Single edits to a nanobody modelled against an HxlR-type helix-turn-helix protein

Target, a bacterial HTH HxlR-type domain-containing protein: MTPTERDYRQQEAFHRLTDVLRCKWTVAVLDALGQGINRPGQILRALPGLTTKVLYERVHKLERYGLVVRRAYPELPPRVEYELTERGQQLIELIRQMRAFAQAWVDEVAEDASFTEK

Starting nanobody (VHH): EVQLAESGGGLVEPGGSLRLSCAASGRDIDDFDLGWGRQAPGKQRELVATIFPDGGAYYVDSVKGRFTISRDNAKNTVYLQMNSLKPEDTAVYYCNAWGIGSDNPDDISWGQGTQVTVSS

The predicted pose of the binder on its target:
């Protein structure tokens, strides 16, 4: 693999990451899956304001990116569960670290409010 | 409440094809898992196929590759294209709808059924 080919692959990989992170509902669905909330109805109840259409759009994207798999079981009514892949689990852990960073950043700004140049 | 009405059943020779239709009324089907079940004489009703709101589909192994489920939300209708029919496909076919926000299995809506008979 040439250096130029490696650069293009790295850019595409980072594009997938930013595409996931820019959408609040995509991250929220990932968080629910990471907590074991993995059936469509359960996810909708855990995330007030999320519509069925948006849920399915987000899980479809996550499936396409290899972060989630759908499991369907031959029951009546049908049982559908979503599972994180290993890569999906790694992404959730990364998101948790990013949230901790963001919280520390907000706390630091609040603590320095009296010293802020005005 | 959603009401479901099946049509398109009939008598067909082995290897033949049928297309079932299920018209929904009372509610739009956009937020429903839709599907087909079937019940042969003396047997329990079994799942045949399910189509999700995003168009993804699930099939039981006995029909995979032969049956195709589809939905047209604008017409409030779900279809089952049945190809390469076999005598063991003989059953009453029922359309169903399941609101994905419901936890109660008794909330599944069923149609009245349409008879499919595959025999020579």
């Amino acid at each position: 693999m040439t250096p130029t080919e490696r650069d293009y692959r790295q850019q595409e990989a980072f594009h997938r990451l930013t595409d996931v992170l820019r959408c609040k509902w995509t991250v929220a669905v990932l968080d629910a899956l990471g907590q074991g909330i993995n059936r469509p109805g359960q996810i909708l109840r855990a995330l007030p304001g999320l519509t069925t259409k948006v849920l399915y759009e987000r899980v479809h994207k996550l499936e396409r990116y290899g972060l989630v798999v759908r499991r369907a079981y031959p029951e009546l009514p049908p049982r559908v569960e979503y599972e994180l892949t290993e890569r999906g689990q790694q992404l959730i852990e990364l998101i948790r670290q990013m949230r901790a960073f963001a919280q520390a950043w907000v706390d630091e700004v609040a603590e320095d409010a009296s010293f802020t140049e005005k | 409440e959603v009401q479901l009405a099946e049509s398109g059943g009939g008598l067909v020779e082995p290897g033949g094809s049928l297309r079932l239709s299920c018209a929904a009324s009372g509610r739009d089907i956009d937020d429903f898992d839709l599907g087909w079940g079937r019940q042969a004489p003396g047997k329990q009703r079994e799942l045949v196929a399910t189509i999700f709101p995003d168009g993804g589909a699930y099939y039981v192994d006995s029909v995979k590759g032969r049956f195709t489920i589809s939905r047209d939300n604008a017409k409030n209708t779900v279809y089952l294209q049945m190809n390469s029919l076999k005598p063991e496909d003989t059953a009453v076919y029922y359309c169903n709808a399941w609101g994905i926000g419901s936890d109660n299995p008794d909330d599944i809506s069923w149609g009245q059924g349409t008879q499919v008979t595959v025999s020579s």

Residues are numbered sequentially along each chain, not by an antibody scheme. All structures and binding changes here come from a computational model that assesses predicted interfaces, and none is measured.

The site on the target has a helical part that includes Gly41, Leu44, Arg45, Thr52, Tyr56, His60 and Glu63. It continues onto a pair of strands carrying Arg70, Ala72, Tyr73, Arg79, Val80 and Tyr82, and onto the proline-rich loop between them, Pro74 to Pro78.

In the starting design, the binder's CDR2 lies against the strands and target Tyr56, while Asp31 of CDR1 touches target Thr52. CDR3 reaches both the helices and target Pro77. Binder framework residues Arg45, Leu47 and Trp110 gather around target Leu76. Each mutant carries one edit and is compared with the current lead, initially the starting design.

Mutant 1. Changing Asp54 to Glu in CDR2 is predicted to impair binding. In the current lead, the aspartate packs against target Tyr56 and forms a salt bridge with target Arg70. Glutamate keeps the charge but carries it one methylene farther out. The model cannot place this mutant reliably, so its contacts are unknown, but the result suggests that reach matters here as well as charge. Asp54 stays.

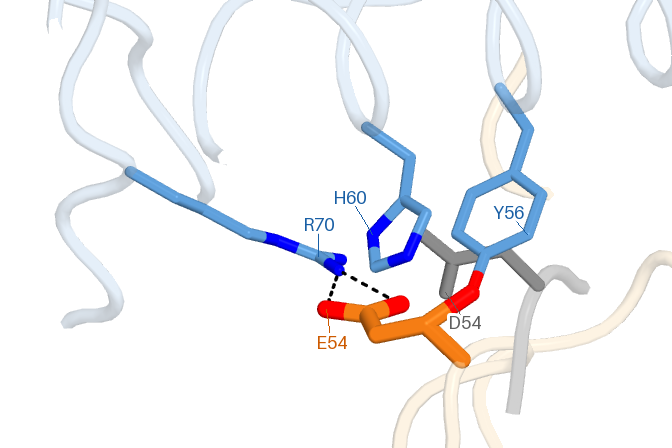
Asp54 to Glu near target Tyr56, His60 and Arg70, with the old side chain in gray, the new one in orange and target residues in blue. Here and below, any dashes link polar atoms that lie close in one sampled model; the description keeps to bonds found in a majority of the models.

Mutant 2. With Thr50 to Lys, also in CDR2, the nanobody is less likely to bind, by the model. The compact threonine rests on target Pro78, and no dependable arrangement of the complex emerges with lysine. A long, charged side chain is plausibly hard to accommodate against a proline ring, which offers nothing to balance the charge. The edit is dropped.

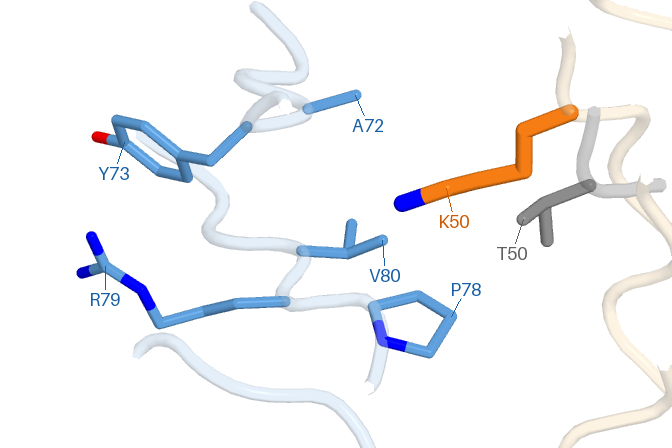
Thr50 to Lys, shown with target Ala72, Tyr73, Pro78, Arg79 and Val80.

Mutant 3. Ile108 to Phe in CDR3 leaves predicted binding about the same. The aromatic ring packs on target Pro77, as the isoleucine does. Elsewhere, binder Pro105 loses touch with that proline, and binder Ile100 loses its backbone hydrogen bond to target Gly41. The larger side chain appears to be tolerated without finding a new partner, and the current lead keeps Ile108.

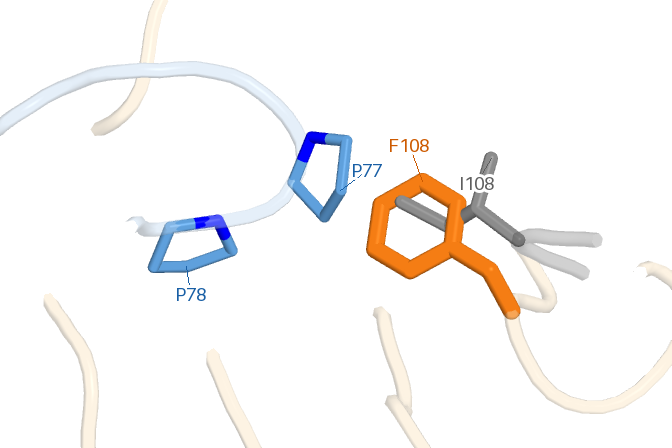
Ile108 to Phe beside target Pro77 and Pro78.

Mutant 4. The CDR3 edit Ile100 to Phe is computed to be neutral. Isoleucine sits among target Pro40, Leu44, Thr52 and Tyr56, with its backbone hydrogen-bonded to target Gly41. Phenylalanine keeps Pro40, Thr52 and Tyr56 and reaches target Leu55, but gives up Leu44 and the hydrogen bond. Binder Asp31 also leaves target Thr52, and the backbone of binder Gly101 no longer bonds to target Arg45. The ring's added nonpolar surface may offset these losses, but the edit is not adopted.

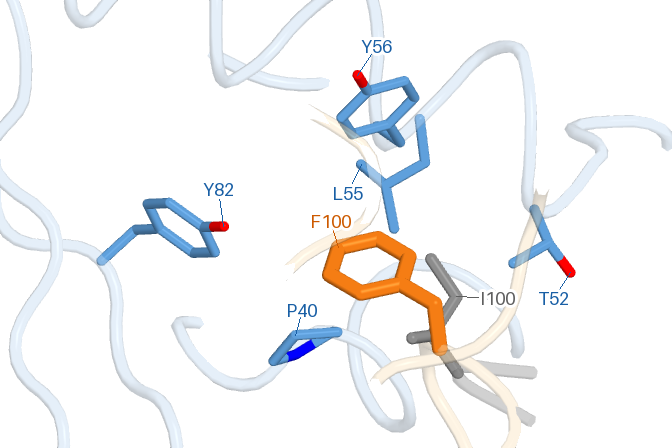
Ile100 to Phe among target Pro40, Thr52, Leu55, Tyr56 and Tyr82, with the old binder laid onto the new pose.

Mutant 5. The nanobody carrying Pro105 to Val is predicted to bind more weakly. This CDR3 proline packs against target Pro77, whereas the valine mutant's position on the target is too uncertain to describe. Valine is similarly small and nonpolar, but lacks the ring that restrains the backbone. One possible reading is that Pro105 helps hold CDR3 in shape, and it remains in place.

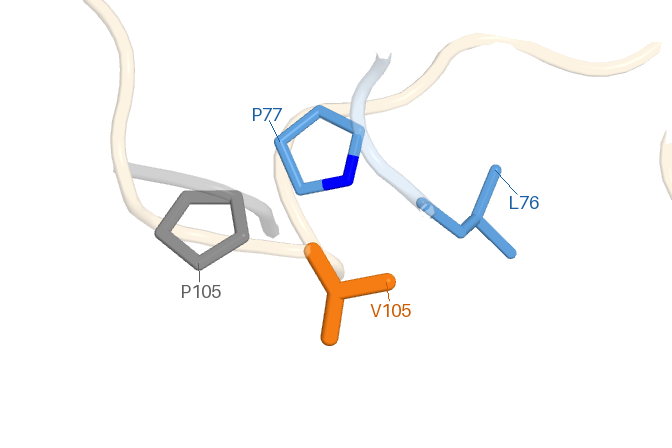
Pro105 to Val next to target Leu76 and Pro77.

Mutant 6. Tyr58 to Val in CDR2 is predicted to improve binding. Tyrosine packs on target Ala72 and Pro74, and valine keeps both while adding target Tyr73. Other binder residues gain contacts too: Asp33 with target Pro78, Leu47 with target Glu75, and Phe52 with target Ala72. Since a smaller side chain yields a broader interface, removing the ring probably lets the target's strands and loop settle closer. This mutant becomes the current lead.

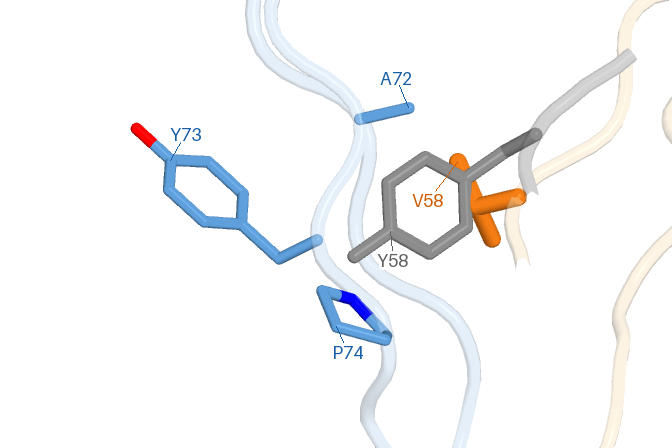
Tyr58 to Val against target Ala72, Tyr73 and Pro74.

Mutant 7. Replacing CDR2 Gly56 with Arg is computed to be favorable. Glycine only grazes target Arg70, while arginine packs along that side chain and extends to a salt bridge with target Glu63. This brings like charges close together, a cost that the salt bridge and packing apparently outweigh. Binder Pro53 also gains contact with target Thr52 as binder Asp31 stops packing on it. Arg56 joins Val58 in the current lead.

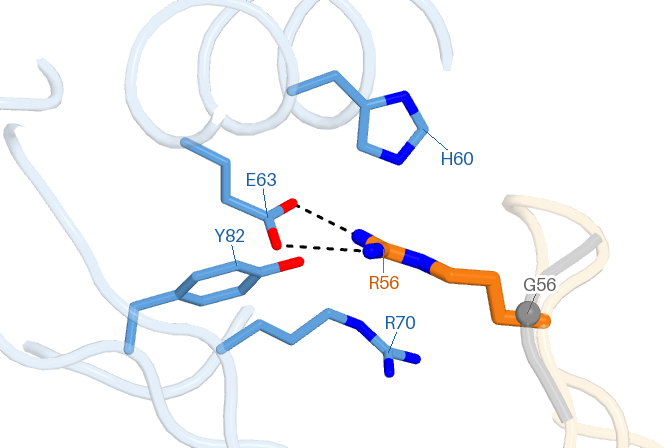
Gly56 to Arg, with target His60, Glu63, Arg70 and Tyr82.

Mutant 8. Ile100 to Leu makes no appreciable difference to predicted binding. In the current lead, the isoleucine packs on target Leu44 and Thr52 and makes the backbone hydrogen bond to target Gly41. Leucine preserves the packing without that bond, and binder Ile108 picks up target Leu76. Together with the phenylalanine result, this suggests that the patch accepts hydrophobic side chains of several shapes. Ile100 is retained.

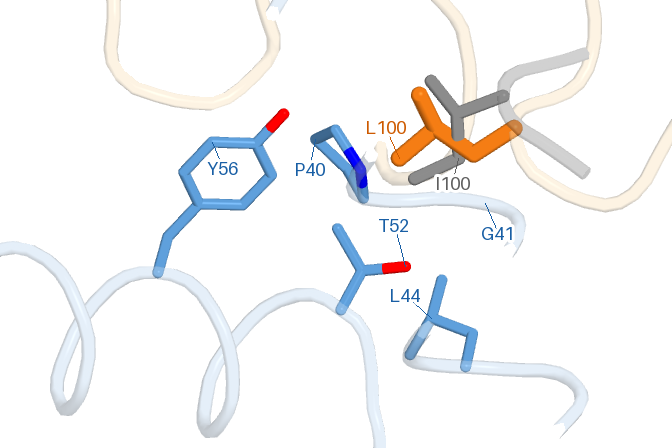
Ile100 to Leu among target Pro40, Gly41, Leu44, Thr52 and Tyr56.

Mutant 9. After Ile108 to Val, the nanobody is about as likely to bind as before, by the model. The shorter side chain no longer reaches target Pro77 and has no consistent partner on the target. Binder Pro105 also loses Pro77, and binder Ile100 loses target Leu44. The contacts do not explain why these losses cost so little, although the similar result with phenylalanine points to a tolerant position. The current lead is unchanged.

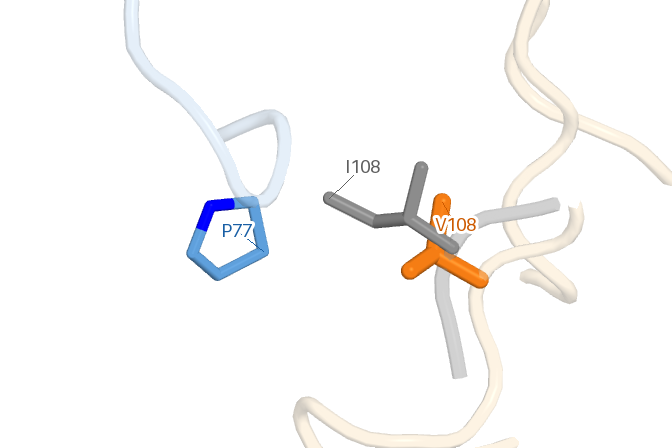
Ile108 to Val near target Pro77.

Mutant 10. Asp54 to Leu is predicted to impair binding severely. Leucine has roughly the reach of aspartate and could in principle pack on target Tyr56, but it cannot form the salt bridge with target Arg70. The model finds no trustworthy binding mode for the mutant. Since glutamate is also unfavorable, though less so, the position seems to need both a negative charge and a short side chain. The edit is discarded.

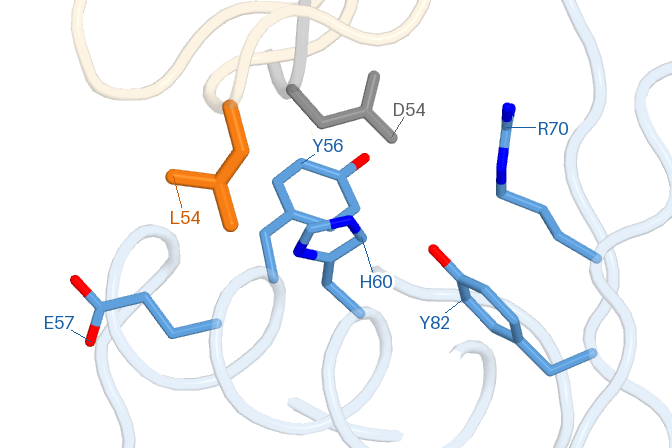
Asp54 to Leu, surrounded by target Tyr56, Glu57, His60, Arg70 and Tyr82.

Mutant 11. The CDR1 edit Asp31 to Arg leaves computed binding essentially unchanged. In the current lead, the aspartate hydrogen-bonds to target Thr52, and arginine packs against the same residue instead. Binder Pro53 loses Thr52, and binder Ile100 loses target Leu44. Thr52 is uncharged, which may be why reversing the charge beside it matters so little. Asp31 is kept.

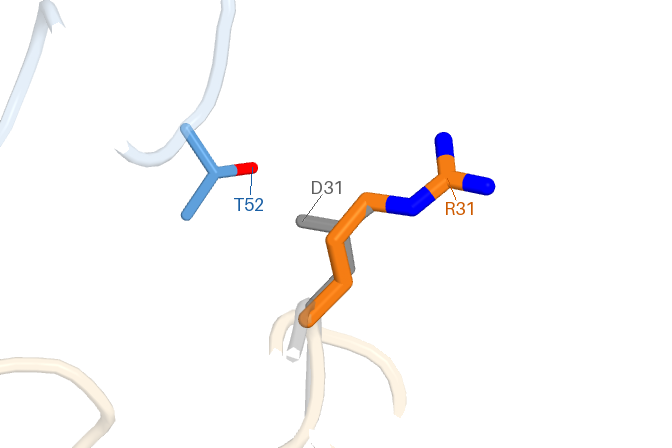
Asp31 to Arg beside target Thr52.

Mutant 12. With Pro53 to Leu in CDR2, the nanobody is predicted to bind about as tightly as the current lead. Leucine packs on target Thr52 and Tyr56, just as proline does, and the neighboring binder Phe52 gains contact with target Arg79. The proline ring thus seems dispensable here, although the larger side chain brings no clear benefit. The edit is not carried forward.

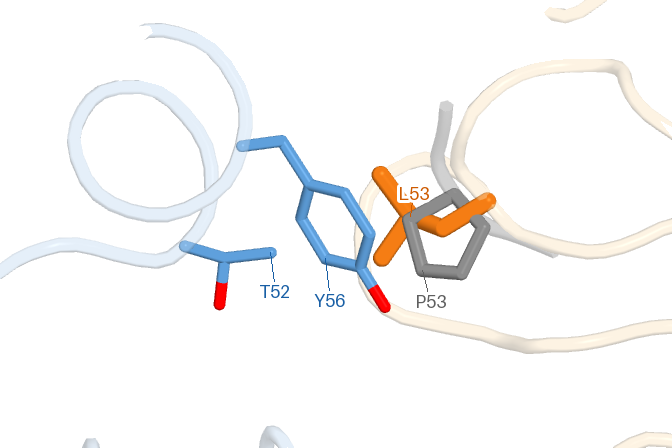
Pro53 to Leu against target Thr52 and Tyr56.

Mutant 13. Arg56 to Ser is computed to be unfavorable. Serine hydrogen-bonds to target Arg70 and removes the close approach of positive charges, and binder Asp103 gains packing on target Arg45. However, the salt bridge to target Glu63 and the packing along Arg70 both disappear. A short polar contact does not appear to replace what the long side chain supplies, so the current lead keeps its arginine.

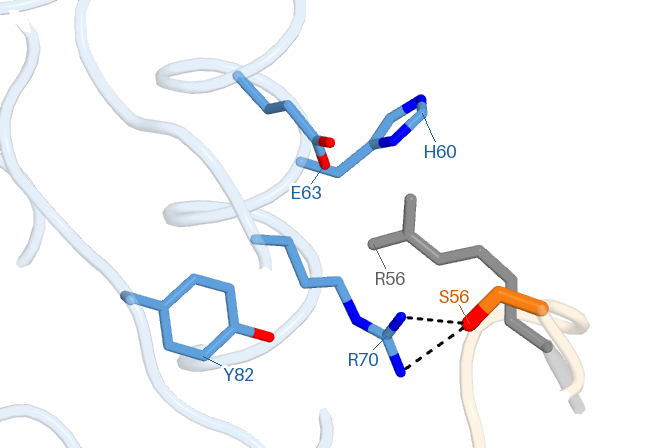
Arg56 to Ser, shown with target His60, Glu63, Arg70 and Tyr82.

Mutant 14. Arg56 to Glu makes the nanobody less likely to bind, by the model. An acid might seem a natural partner for target Arg70, but the glutamate only packs against it, without a salt bridge. It also cannot pair with target Glu63, which shares its charge. Glycine, serine and glutamate all lack that pairing and all fare worse than arginine, suggesting that Glu63 sets the preference here. Arg56 stays.

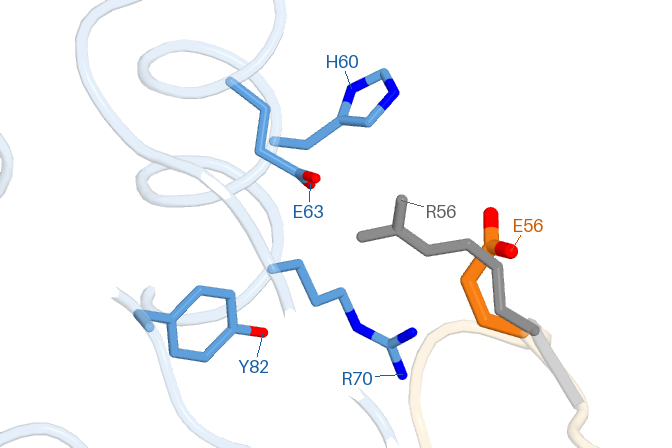
Arg56 to Glu near target His60, Glu63, Arg70 and Tyr82.

Mutant 15. The nanobody with Pro53 to Val is predicted to bind more tightly. Valine keeps the proline's packing on target Tyr56 but leaves target Thr52, where binder Asp31 now packs. Binder Phe52 gains target Arg79, but it does so in the neutral leucine mutant too, so that contact alone cannot account for the gain. A compact, beta-branched residue may suit this part of CDR2, though the contacts do not settle the reason. This mutant becomes the current lead.

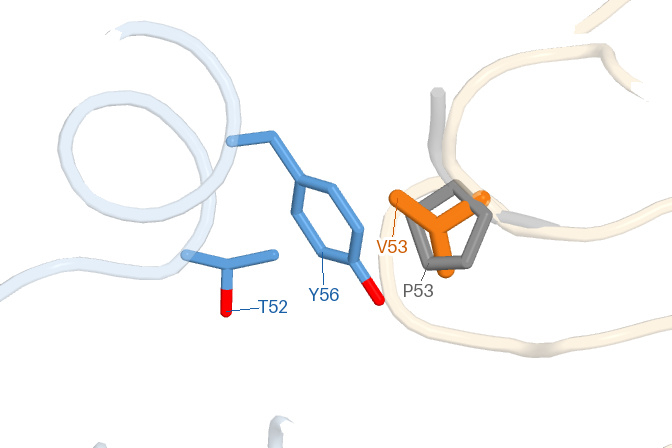
Pro53 to Val beside target Thr52 and Tyr56.

Mutant 16. Changing Phe52 to Asp in CDR2 is computed to be strongly unfavorable. The phenylalanine lies across target Ala72, Arg79 and Val80 on the strands. Aspartate gives up this packing and forms a salt bridge with target Arg70, while binder Asp54 loses its own bridge to that residue. Binder Asp33 also loses target Pro78. The new ion pair therefore seems merely to displace an existing one, at the cost of the ring's nonpolar contact. The edit is rejected.

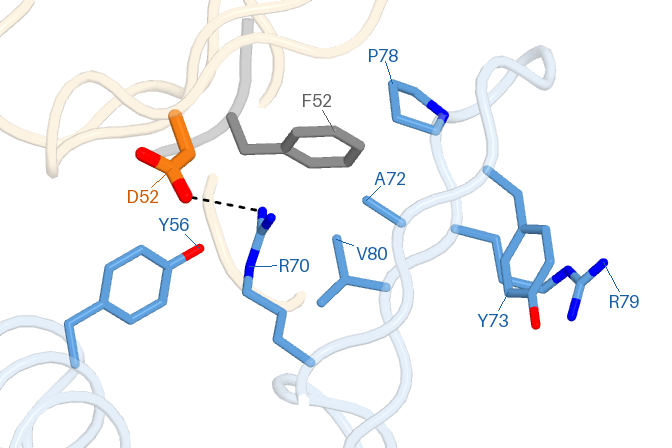
Phe52 to Asp, with target Tyr56, Arg70, Ala72, Tyr73, Pro78, Arg79 and Val80.

The best design overall is mutant 15, which combines Tyr58 to Val, Gly56 to Arg and Pro53 to Val, all in CDR2. It is predicted to bind far more tightly than the starting design, and its interface is modelled with confidence.

Final nanobody: EVQLAESGGGLVEPGGSLRLSCAASGRDIDDFDLGWGRQAPGKQRELVATIFVDGRAVYVDSVKGRFTISRDNAKNTVYLQMNSLKPEDTAVYYCNAWGIGSDNPDDISWGQGTQVTVSS

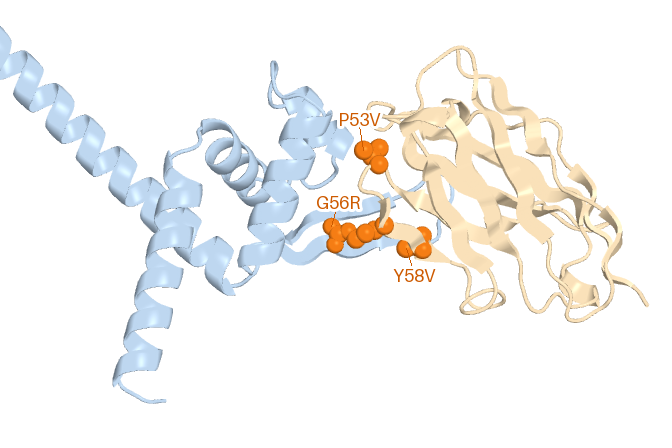
The whole final complex, with the target in pale blue, the binder in pale orange and the side chains that differ from the start as orange spheres.

Against this target, the predictions favor a CDR2 that combines close nonpolar packing with precisely placed charges. Binder position 52 suits an aromatic ring over target Ala72, Arg79 and Val80. Position 54 calls for a short acid paired with target Arg70, and position 56 for a long, positive side chain that reaches target Glu63. Compact valines are preferred at position 53, against target Tyr56, and at position 58, against target Ala72 and Pro74.

Around the target's proline-rich loop, the model favors keeping binder Thr50 on Pro78 and binder Pro105 on Pro77. Binder Leu47, Trp98 and Trp110 also cover this loop, although edits to them are untested. Position 100 accepts isoleucine, leucine or phenylalanine against the helices, and positions 31 and 108 tolerate the substitutions tried. The predictions argue against lengthening or neutralizing the acid at 54, putting a competing acid at 52, or placing a small or acidic residue at 56. They also disfavor lysine at 50, a bulky tyrosine at 58, and valine in place of the proline at 105.